Reshaping an antibody against an ACT domain protein

The target was an ACT domain-containing protein from Bacteroidales, and the binder an antibody Fv. Every structure and binding outcome here is a computed prediction, untested by any assay.

Target sequence: MLLKQLSVFLENKPGRITQVTKALDEIGVNITAFNIADTSEFGILRMIVDNIDTALQALKAQGFSVRTTQVVGLVVPHQPGGMYQALEHVDKAGIEIEYMYAFAYNSKAAVIIKADDTQKLVEVLSGSGYHVLQEGELIQD

Starting design: VH: QVQLQESGPGLVAPSQSLSITCTVSGFSLSNKPINWVRQPPGKGLEWLGMISALGSTRYNSALKSRLSISKDNSKSQVFLKMNSLHTDDTARYYCARSDFLALEYWGQGTTLTVSS VL: DIVLTQSPASLSASVGETVTITCRASGNIRYNLAWYQQKQGKSPQLLVYSTNALEDGVPSRFSGSGSGTQYSLKINSLQPEDFGSYYCQHHYSPPYTFGGGTKLEIK

Modelled complex:
């Protein structure tokens, strides 16, 4: 299935990211992976968290602009050239990757991928035998 | 729950100035940007500018010299001011709240007619 | 400034048909595109943001797609209530300009 990513819209001002992380710490939510995409004026803080519904409600209650986004988690294949081959399948299916970011997962590398057709991305990667992360796999310490 | 309502003078003579107030409820102006958009009769939408949650402003390039956007967070009001009005400024004026820069909530708009 | 060019400017279609409206940007807007519907005499309403994310309450017969400079709004199985004008807007960098609009008439 698709993973849910938490996306927080922030102005590029000192302390805004700290405010978000403080809010999550206060409710006991852990951040497993994150990425910051910004322009000169605004940024989007992207996060994979262990309790997204609680995080979403808490951040909304504090007035943050926050939404969820569906993304794909892919365990980096451990064989030589495996990541290239995975991305080649994606490319041949006509899927455009909007962004991706890596994190450590269970002594392995994994990536979060957002694509123009995220459902088709899951189908292509799973159908080609790659390890597509399930939501429950990410909540382990 | 979220509401935006524009109020303005309705009819103004050329060369004078416009002031339109957007009154909001159901959210705090300190948390969300407000945009201004206009629509001349029978024509399309034109983005005029925005004021961010933290007070930064951006304007339509062609109108920048004549526009000013400000707000009063404590009164839940955003103000659009435009100087040196022309008959071409006749339009319906909207305020809209953005989220992730998309205009999620719109007011009903207020009509400005610029005529002798 | 990024200019958005919508096509067609007007379109007539029957209930049950599928239509596509296109929006071309003068520069890469990296998926930062929204679509709005405006019914006669009403304020615009957000349909799609970030190219392909449906706003809450928007019927699933609406879908957005595209990348780079080329974007589309698709309406499957047109309903009578889909009559109106449609606008694209980019939200990549100020100024956040609109396309010229597409008027959809149901026959």
């Amino acid at each position: 299935m698709l993973l849910k990513q938490l996306s927080v819209f922030l102005e590029n001002k000192p302390g805004r990211i700290t405010q978000v992380t403080k809010a999550l710490d206060e409710i006991g939510v852990n951040i497993t992976a994150f990425n910051i995409a910004d322009t000169s004026e605004f940024g989007i803080l992207r996060m994979i968290v262990d309790n997204i519904d609680t995080a979403l409600q808490a951040l909304k209650a504090q007035g943050f602009s926050v939404r969820t986004t569906q993304v794909v988690g892919l365990v980096v294949p451990h064989q030589p050239g495996g990541m290239y081959q995975a991305l080649e399948h994606v490319d041949k299916a006509g899927i455009e990757i909007e962004y991706m970011y890596a994190f450590a997962y269970n002594s392995k590398a994994a990536v979060i991928i957002k694509a123009d057709d995220t459902q088709k991305l899951v189908e292509v990667l799973s159908g080609s035998g790659y390890h597509v992360l399930q939501e429950g796999e990410l909540i382990q310490d | 729950q979220v509401q935006l309502q524009e109020s303005g003078p309705g009819l103004v003579a050329p060369s004078q100035s416009l002031s339109i107030t957007c009154t909001v409820s159901g959210f705090s102006l300190s948390n969300k940007p407000i945009n201004w958009v206009r629509q001349p009769p029978g024509k399309g939408l034109e983005w005029l500018g925005m004021i961010s949650a933290l007070g930064s402003t951006r304007y339509n390039s062609a109108l920048k010299s004549r526009l000013s956007i400000s707000k009063d967070n404590s009164k839940s009001q955003v103000f659009l001011k435009m100087n040196s009005l022309h008959t071409d400024d006749t339009a319906r004026y909207y305020c809209a709240r953005s989220d992730f820069l998309a205009l999620e909530y719109w007011g009903q708009g207020t009509t400005l007619t610029v005529s002798s | 400034d990024i200019v958005l060019t919508q096509s067609p400017a007007s379109l007539s279609a029957s209930v049950g048909e599928t239509v596509t409206i296109t929006c071309r940007a003068s520069g890469n807007i990296r998926y930062n595109l929204a679509w709005y519907q405006q019914k006669q005499g009403k304020s615009p309403q957000l349909l799609v943001y970030s190219t392909n994310a449906l706003e809450d309450g928007v019927p699933s017969r609406f879908s957005g797609s595209g990348s780079g400079t080329q974007y589309s709004l698709k309406i499957n199985s047109l309903q009578p209530e889909d009559f109106g004008s449609y606008y694209c807007q980019h939200h990549y960098s100020p100024p956040y300009t609109f396309g010229g609009g597409t008027k959809l008439e149901i026959k």

Numbering runs sequentially along each chain. Antibody residues are labelled heavy or light, and all others are the target's.

The starting design lay across the target's strands. In CDR-H3, heavy Phe100 nestled among Ser7, Val8, Phe9, Ile44, Ser65, Val66 and Arg67, while heavy Leu101 touched Phe9 and Phe42. CDR-H2 met Glu11, Glu41 and Phe42, several acidic side chains paired with Arg67, and the light chain reached Glu96 and Glu98. Each candidate was built on the best design so far, the incumbent.

1. Light Ser93→Lys replaced a CDR-L3 residue with no steady target contact. The candidate likely ranked above the incumbent as a binder and took its place. The lysine made no lasting contact either, and light Glu55 lost its salt bridge to Arg67, so the contacts did not explain the gain.

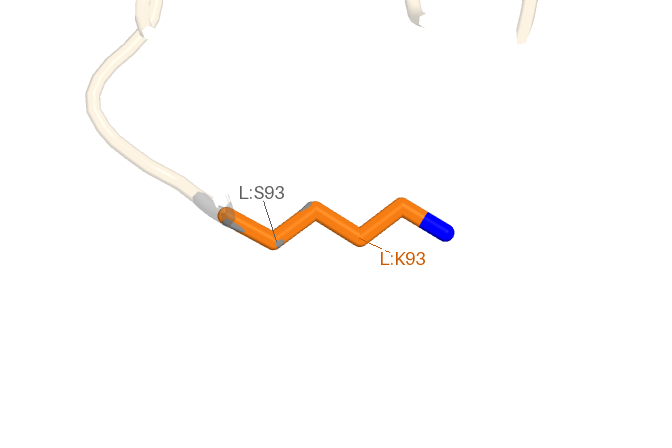
Light Ser93→Lys, with no target residue close enough to draw; close-ups show old side chains gray, new ones orange and target residues blue. Here and below, any dashes link polar atoms that lie close in one sampled model; the discussion ignores those that don't recur across predictions.

2. Heavy Ser52→Asn, heavy Arg58→Asn and light Tyr31→Leu came together. The old residues bonded to Glu11, Glu41 and Glu96, respectively. The result was a steep decline in predicted binding, and no reliable pose emerged. Disturbing several polar anchors at once may have been too much.

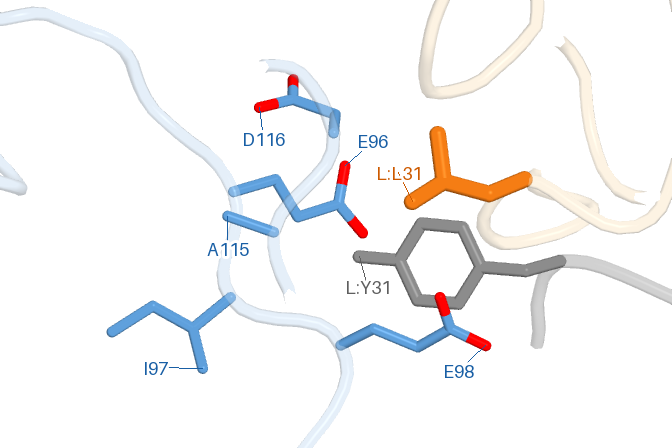
Light Tyr31→Leu beside Glu96, Ile97 and Glu98.

3. Heavy Asn31→Ser shortened a CDR-H1 side chain resting on Gly63. Modelling suggested little effect on recognition, and the incumbent stayed. Serine only grazed Gly63 and Ser65, while light Asn52 gained a hydrogen bond to Lys114. The original contact apparently mattered little.

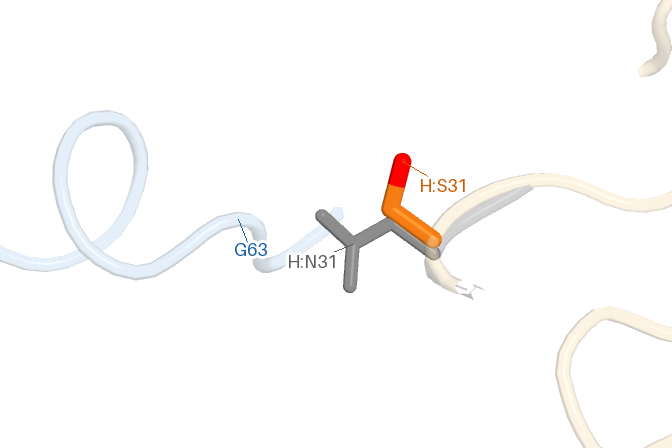
Heavy Asn31→Ser beside Gly63.

4. Heavy Phe100→Arg was combined with light Tyr49→Asn and light Ser50→Asn. The phenylalanine covered the strands around Phe9, the tyrosine leaned on Arg67, and the serine had no steady partner. Predicted binding favored the incumbent by a wide margin, and the candidate found no dependable pose. A positive charge between greasy side chains and Arg67 was a plausible, unproven culprit.

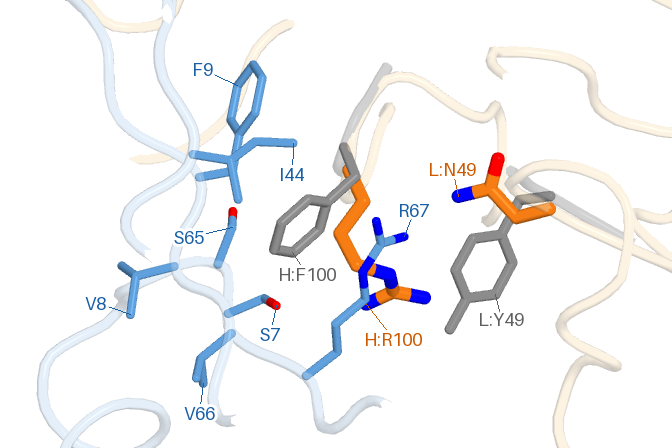
Heavy Phe100→Arg and light Tyr49→Asn, overlaid on the earlier pose near Phe9, Ile44 and Arg67.

5. Light Tyr96→Phe removed the hydroxyl from a CDR-L3 ring that brushed Phe42. This candidate was expected to bind about as avidly as the incumbent, which remained. The new ring had no steady contact, and heavy Ser52 slipped off Phe42. The hydroxyl seemed to contribute little in this setting.

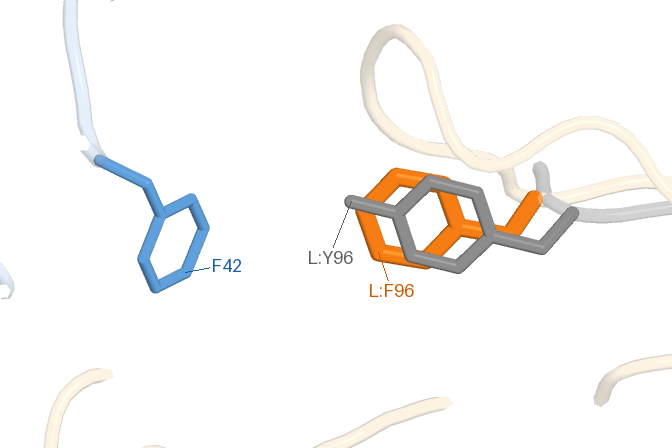
Light Tyr96→Phe beside Phe42.

6. Light Pro94→Ser changed a CDR-L3 residue that lacked a regular partner. Predicted binding improved, making this the incumbent. Serine just reached Glu41, and light Tyr96 now hydrogen-bonded to that glutamate, though heavy Ser52 left Phe42. Removing proline may have let the loop settle against Glu41.

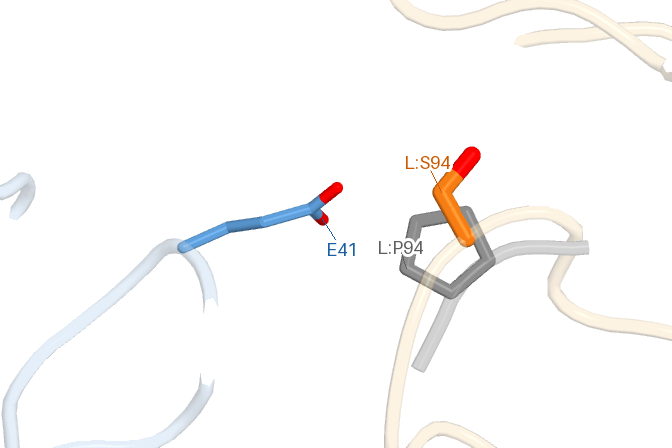
Light Pro94→Ser beside Glu41.

7. Heavy Lys32→Gly removed a CDR-H1 side chain that hydrogen-bonded to Ser65. The candidate likely ranked far below the incumbent, with no trustworthy pose. Glycine perhaps left a gap against Ser65 or made the loop too flexible.

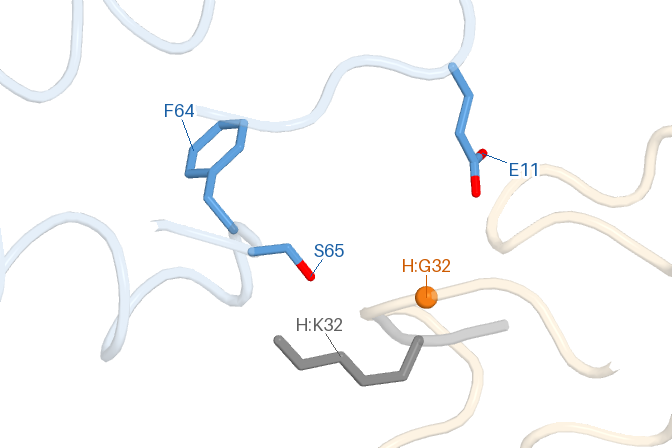
Heavy Lys32→Gly near Glu11, Phe64 and Ser65.

8. Light Ser50→Val altered a CDR-L2 position with no persistent contact. It brought a decline in computed binding and was dropped. Valine found no partner, although heavy Glu104 and light Tyr49 gained bonds to Arg67. These contacts left the loss unexplained.

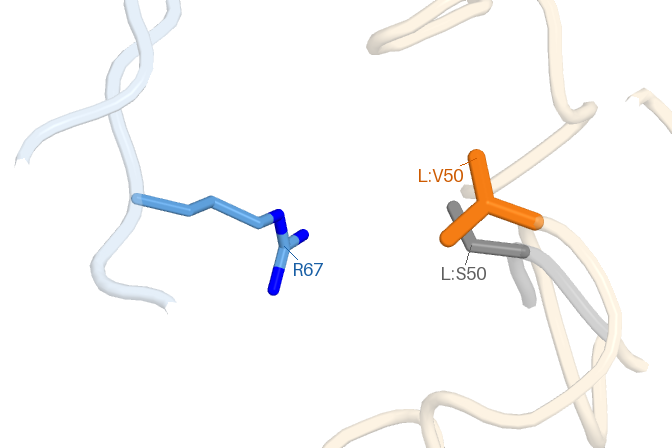
Light Ser50→Val near Arg67.

9. Heavy Pro33→Ala, heavy Ser52→Leu and heavy Ser98→Ile spanned the heavy CDRs. Of the old residues, only heavy Ser52 held the target, through a hydrogen bond to Glu11. Modelling suggested enhanced recognition, and the set was kept. All three new side chains packed against Phe42, with the leucine also touching Glu11 and Glu41. Enclosing that aromatic ring in nonpolar groups probably outweighed the lost bond.

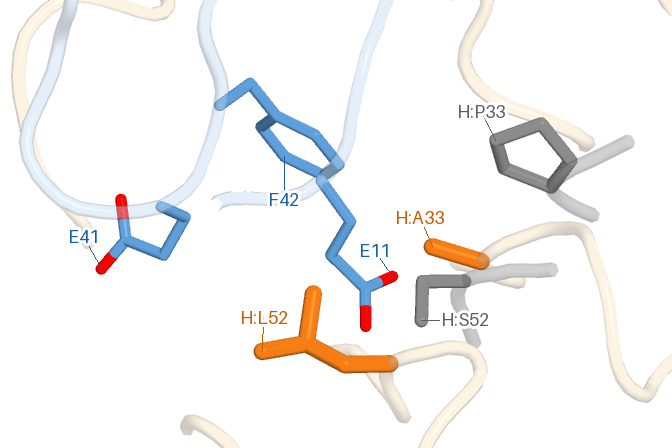
Heavy Ser52→Leu and heavy Pro33→Ala around Glu11, Glu41 and Phe42.

10. Heavy Leu52→His and heavy Ala53→Tyr joined light Asn52→Tyr and light Ser94→Asn. The leucine lay against Glu11, Glu41 and Phe42, the alanine's backbone bonded to Glu11, and the light residues bonded to Glu98 and Glu41, respectively. In predicted binding, the incumbent had a large advantage. Histidine bonded to Glu11 and Glu41, and the tyrosines reached Arg16 and Asp116, but the light chain lost its bonds from these positions and light Tyr96. Those losses, or a more polar neighbor for Phe42, may have been responsible.

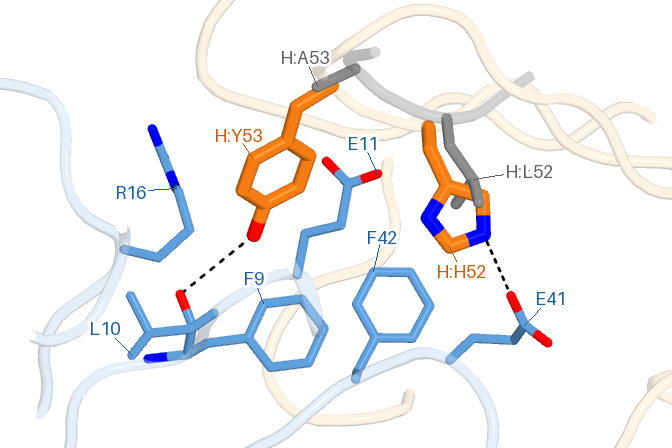
Heavy Leu52→His and heavy Ala53→Tyr near Glu11, Arg16, Glu41 and Phe42.

11. Heavy Phe100→Trp enlarged the ring lying among Phe9, Ile44 and Arg67. The candidate was expected to bind less avidly and was set aside. Tryptophan touched the same residues, so the contacts offered no explanation, though phenylalanine may simply have fitted better.

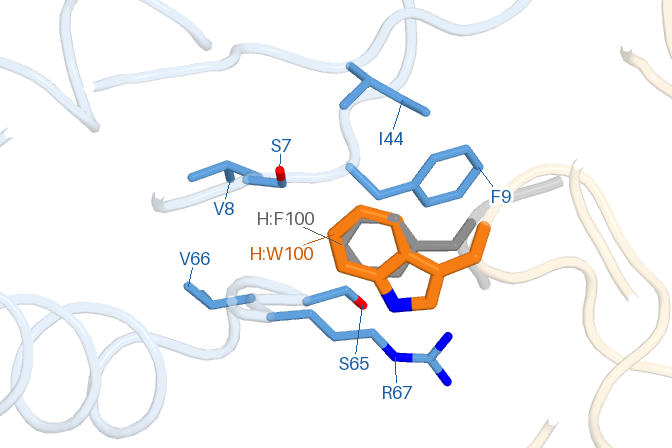
Heavy Phe100→Trp among Phe9, Ile44 and Arg67.

12. Heavy Phe100→Trp returned at that site, alongside heavy Ser30→Thr and light Asn52→Ser. Heavy Ser30 had skimmed Lys13, and light Asn52 had bonded to Glu98. Predicted binding deteriorated, leaving the incumbent in place. Threonine had no steady contact, serine kept the Glu98 bond, and tryptophan kept its neighbors. Having lost on its own, tryptophan was the leading suspect.

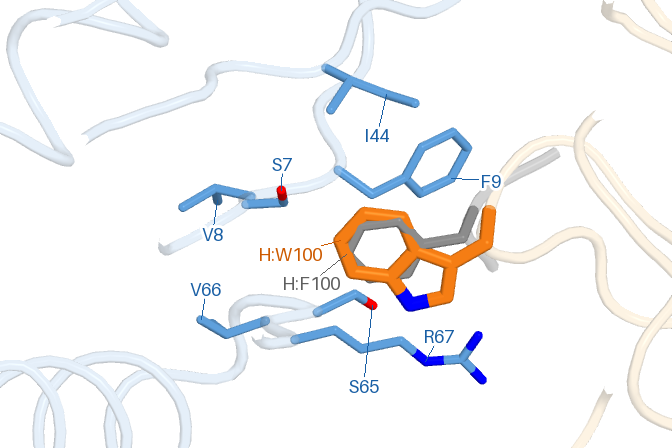
Heavy Phe100→Trp against Ser7, Val8, Phe9 and Ile44.

13. Heavy Lys32→Tyr, heavy Ala53→Thr and heavy Arg58→Tyr came with light His91→Ala. Previously, the lysine bonded to Gly63 and Ser65, the alanine's backbone to Glu11 and the arginine to Glu41, while the histidine grazed Thr39. The candidate likely ranked higher and became the incumbent. The tyrosines packed on Ser65 and Glu41, threonine added hydrogen bonds to Glu11 and Lys13, and the new alanine still grazed Thr39. Light Tyr92 also engaged Thr39 and the Ser40 backbone, and heavy Asp99 paired with Arg67. Broader packing and added bonds plausibly helped, but no replacement could be singled out.

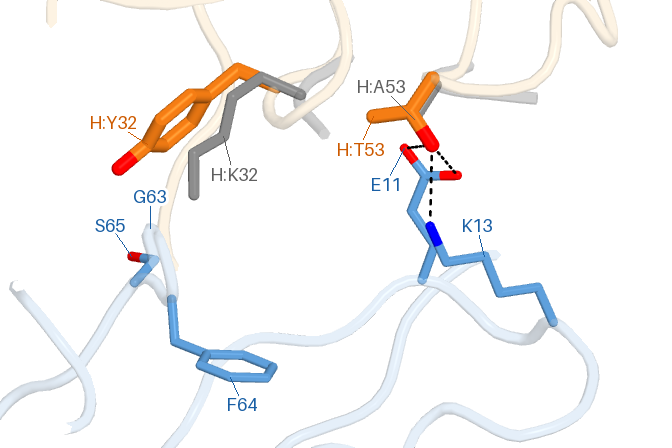
Heavy Lys32→Tyr and heavy Ala53→Thr near Glu11, Lys13 and Ser65.

14. Heavy Glu104→Asp, light Asn32→Ser and light Thr51→Ala each trimmed a side chain. The glutamate formed a salt bridge with Arg67, the asparagine brushed Thr39, and the threonine had no steady contact. Computed binding improved, and all were carried forward. Aspartate barely reached Arg67, the light positions gained nothing, and heavy Asn31 returned to Gly63. The contacts gave no clear reason for the improvement.

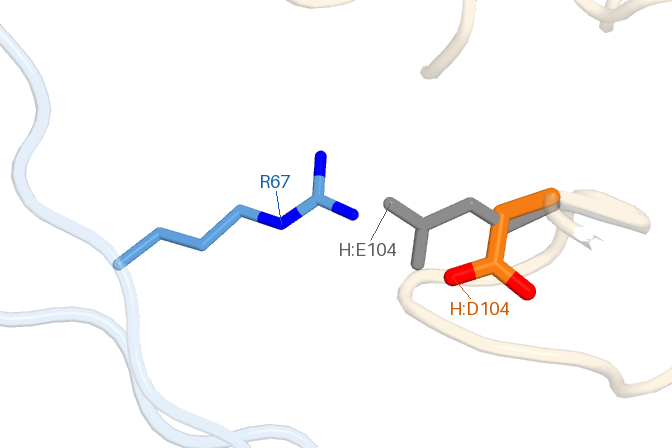
Heavy Glu104→Asp beside Arg67.

15. Light Ser50→Arg, light Asn52→Arg, light Tyr92→Arg and light Tyr96→Ser were tried together. The old serine had no regular partner, the asparagine bonded to Glu98, light Tyr92 held Thr39 and Ser40, and light Tyr96 held Glu41 and Phe42. Modelling suggested poorer recognition, so the incumbent stood. Light Arg50 and light Arg52 formed salt bridges with Glu98 and Glu96, but the former sat near the like-charged Arg46. Both tyrosines' grips were largely lost, probably costing more than the bridges repaid.

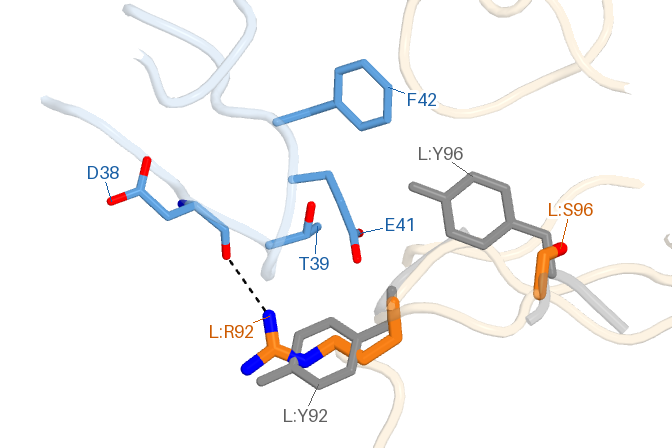
Light Tyr92→Arg and light Tyr96→Ser near Asp38, Thr39, Glu41 and Phe42.

16. Light Tyr96→Thr replaced just the ring that bonded to Glu41 and packed on Glu41 and Phe42. Predicted binding favored the incumbent, which was retained. Threonine made no steady contact, suggesting that it was too short, as serine had been. Phenylalanine, tolerated before the Glu41 bond formed, had at least preserved the ring.

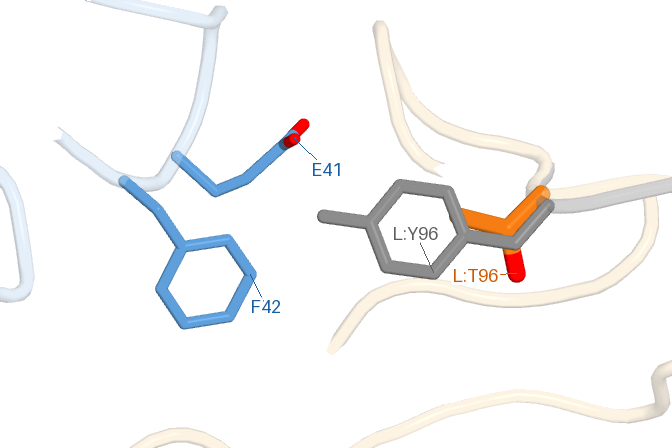
Light Tyr96→Thr beside Glu41 and Phe42.

The best design overall was candidate 14, predicted to bind far better than the start, with a confidently modelled interface. It accumulated the replacements from candidates 1, 6, 9, 13 and 14.

Final design: VH: QVQLQESGPGLVAPSQSLSITCTVSGFSLSNYAINWVRQPPGKGLEWLGMILTLGSTYYNSALKSRLSISKDNSKSQVFLKMNSLHTDDTARYYCARIDFLALDYWGQGTTLTVSS VL: DIVLTQSPASLSASVGETVTITCRASGNIRYSLAWYQQKQGKSPQLLVYSANALEDGVPSRFSGSGSGTQYSLKINSLQPEDFGSYYCQHAYKSPYTFGGGTKLEIK

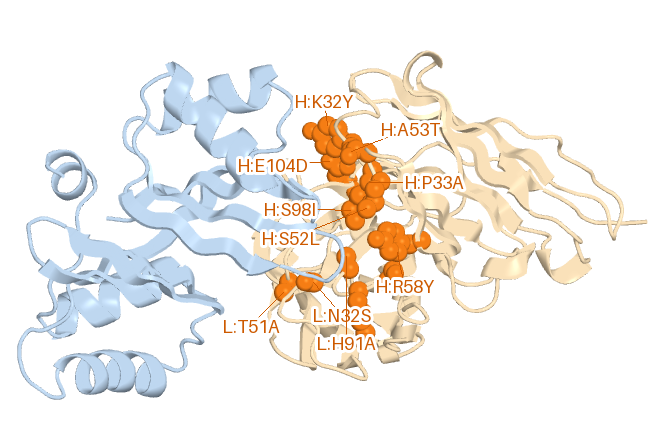
The final complex, with the target pale blue, the binder pale orange and side chains that differ from the start as orange spheres.

For this target, the predictions favored phenylalanine at heavy 100, covering the strands around Phe9 and Ile44, and a nonpolar collar around Phe42 from heavy Ala33, Met50, Leu52, Ile98 and Leu101. Polar partners surrounded that core: heavy Thr53 for Glu11 and Lys13, light Ser94 and Tyr96 for Glu41, and heavy Asp99 with light Tyr49 and Glu55 for Arg67. Tyrosines at heavy 32 and 58 and light 31 and 92 covered the edges, although their individual contributions were never isolated.

The predictions argued against tryptophan at heavy 100, glycine at heavy 32, valine at light 50 and short side chains at light 96. More tentatively, since they came in groups, arginine at heavy 100 and asparagine or histidine at heavy 52 were best avoided. New salt bridges did not guarantee better predicted binding, and the favored designs kept the packing around Phe9 and Phe42 intact.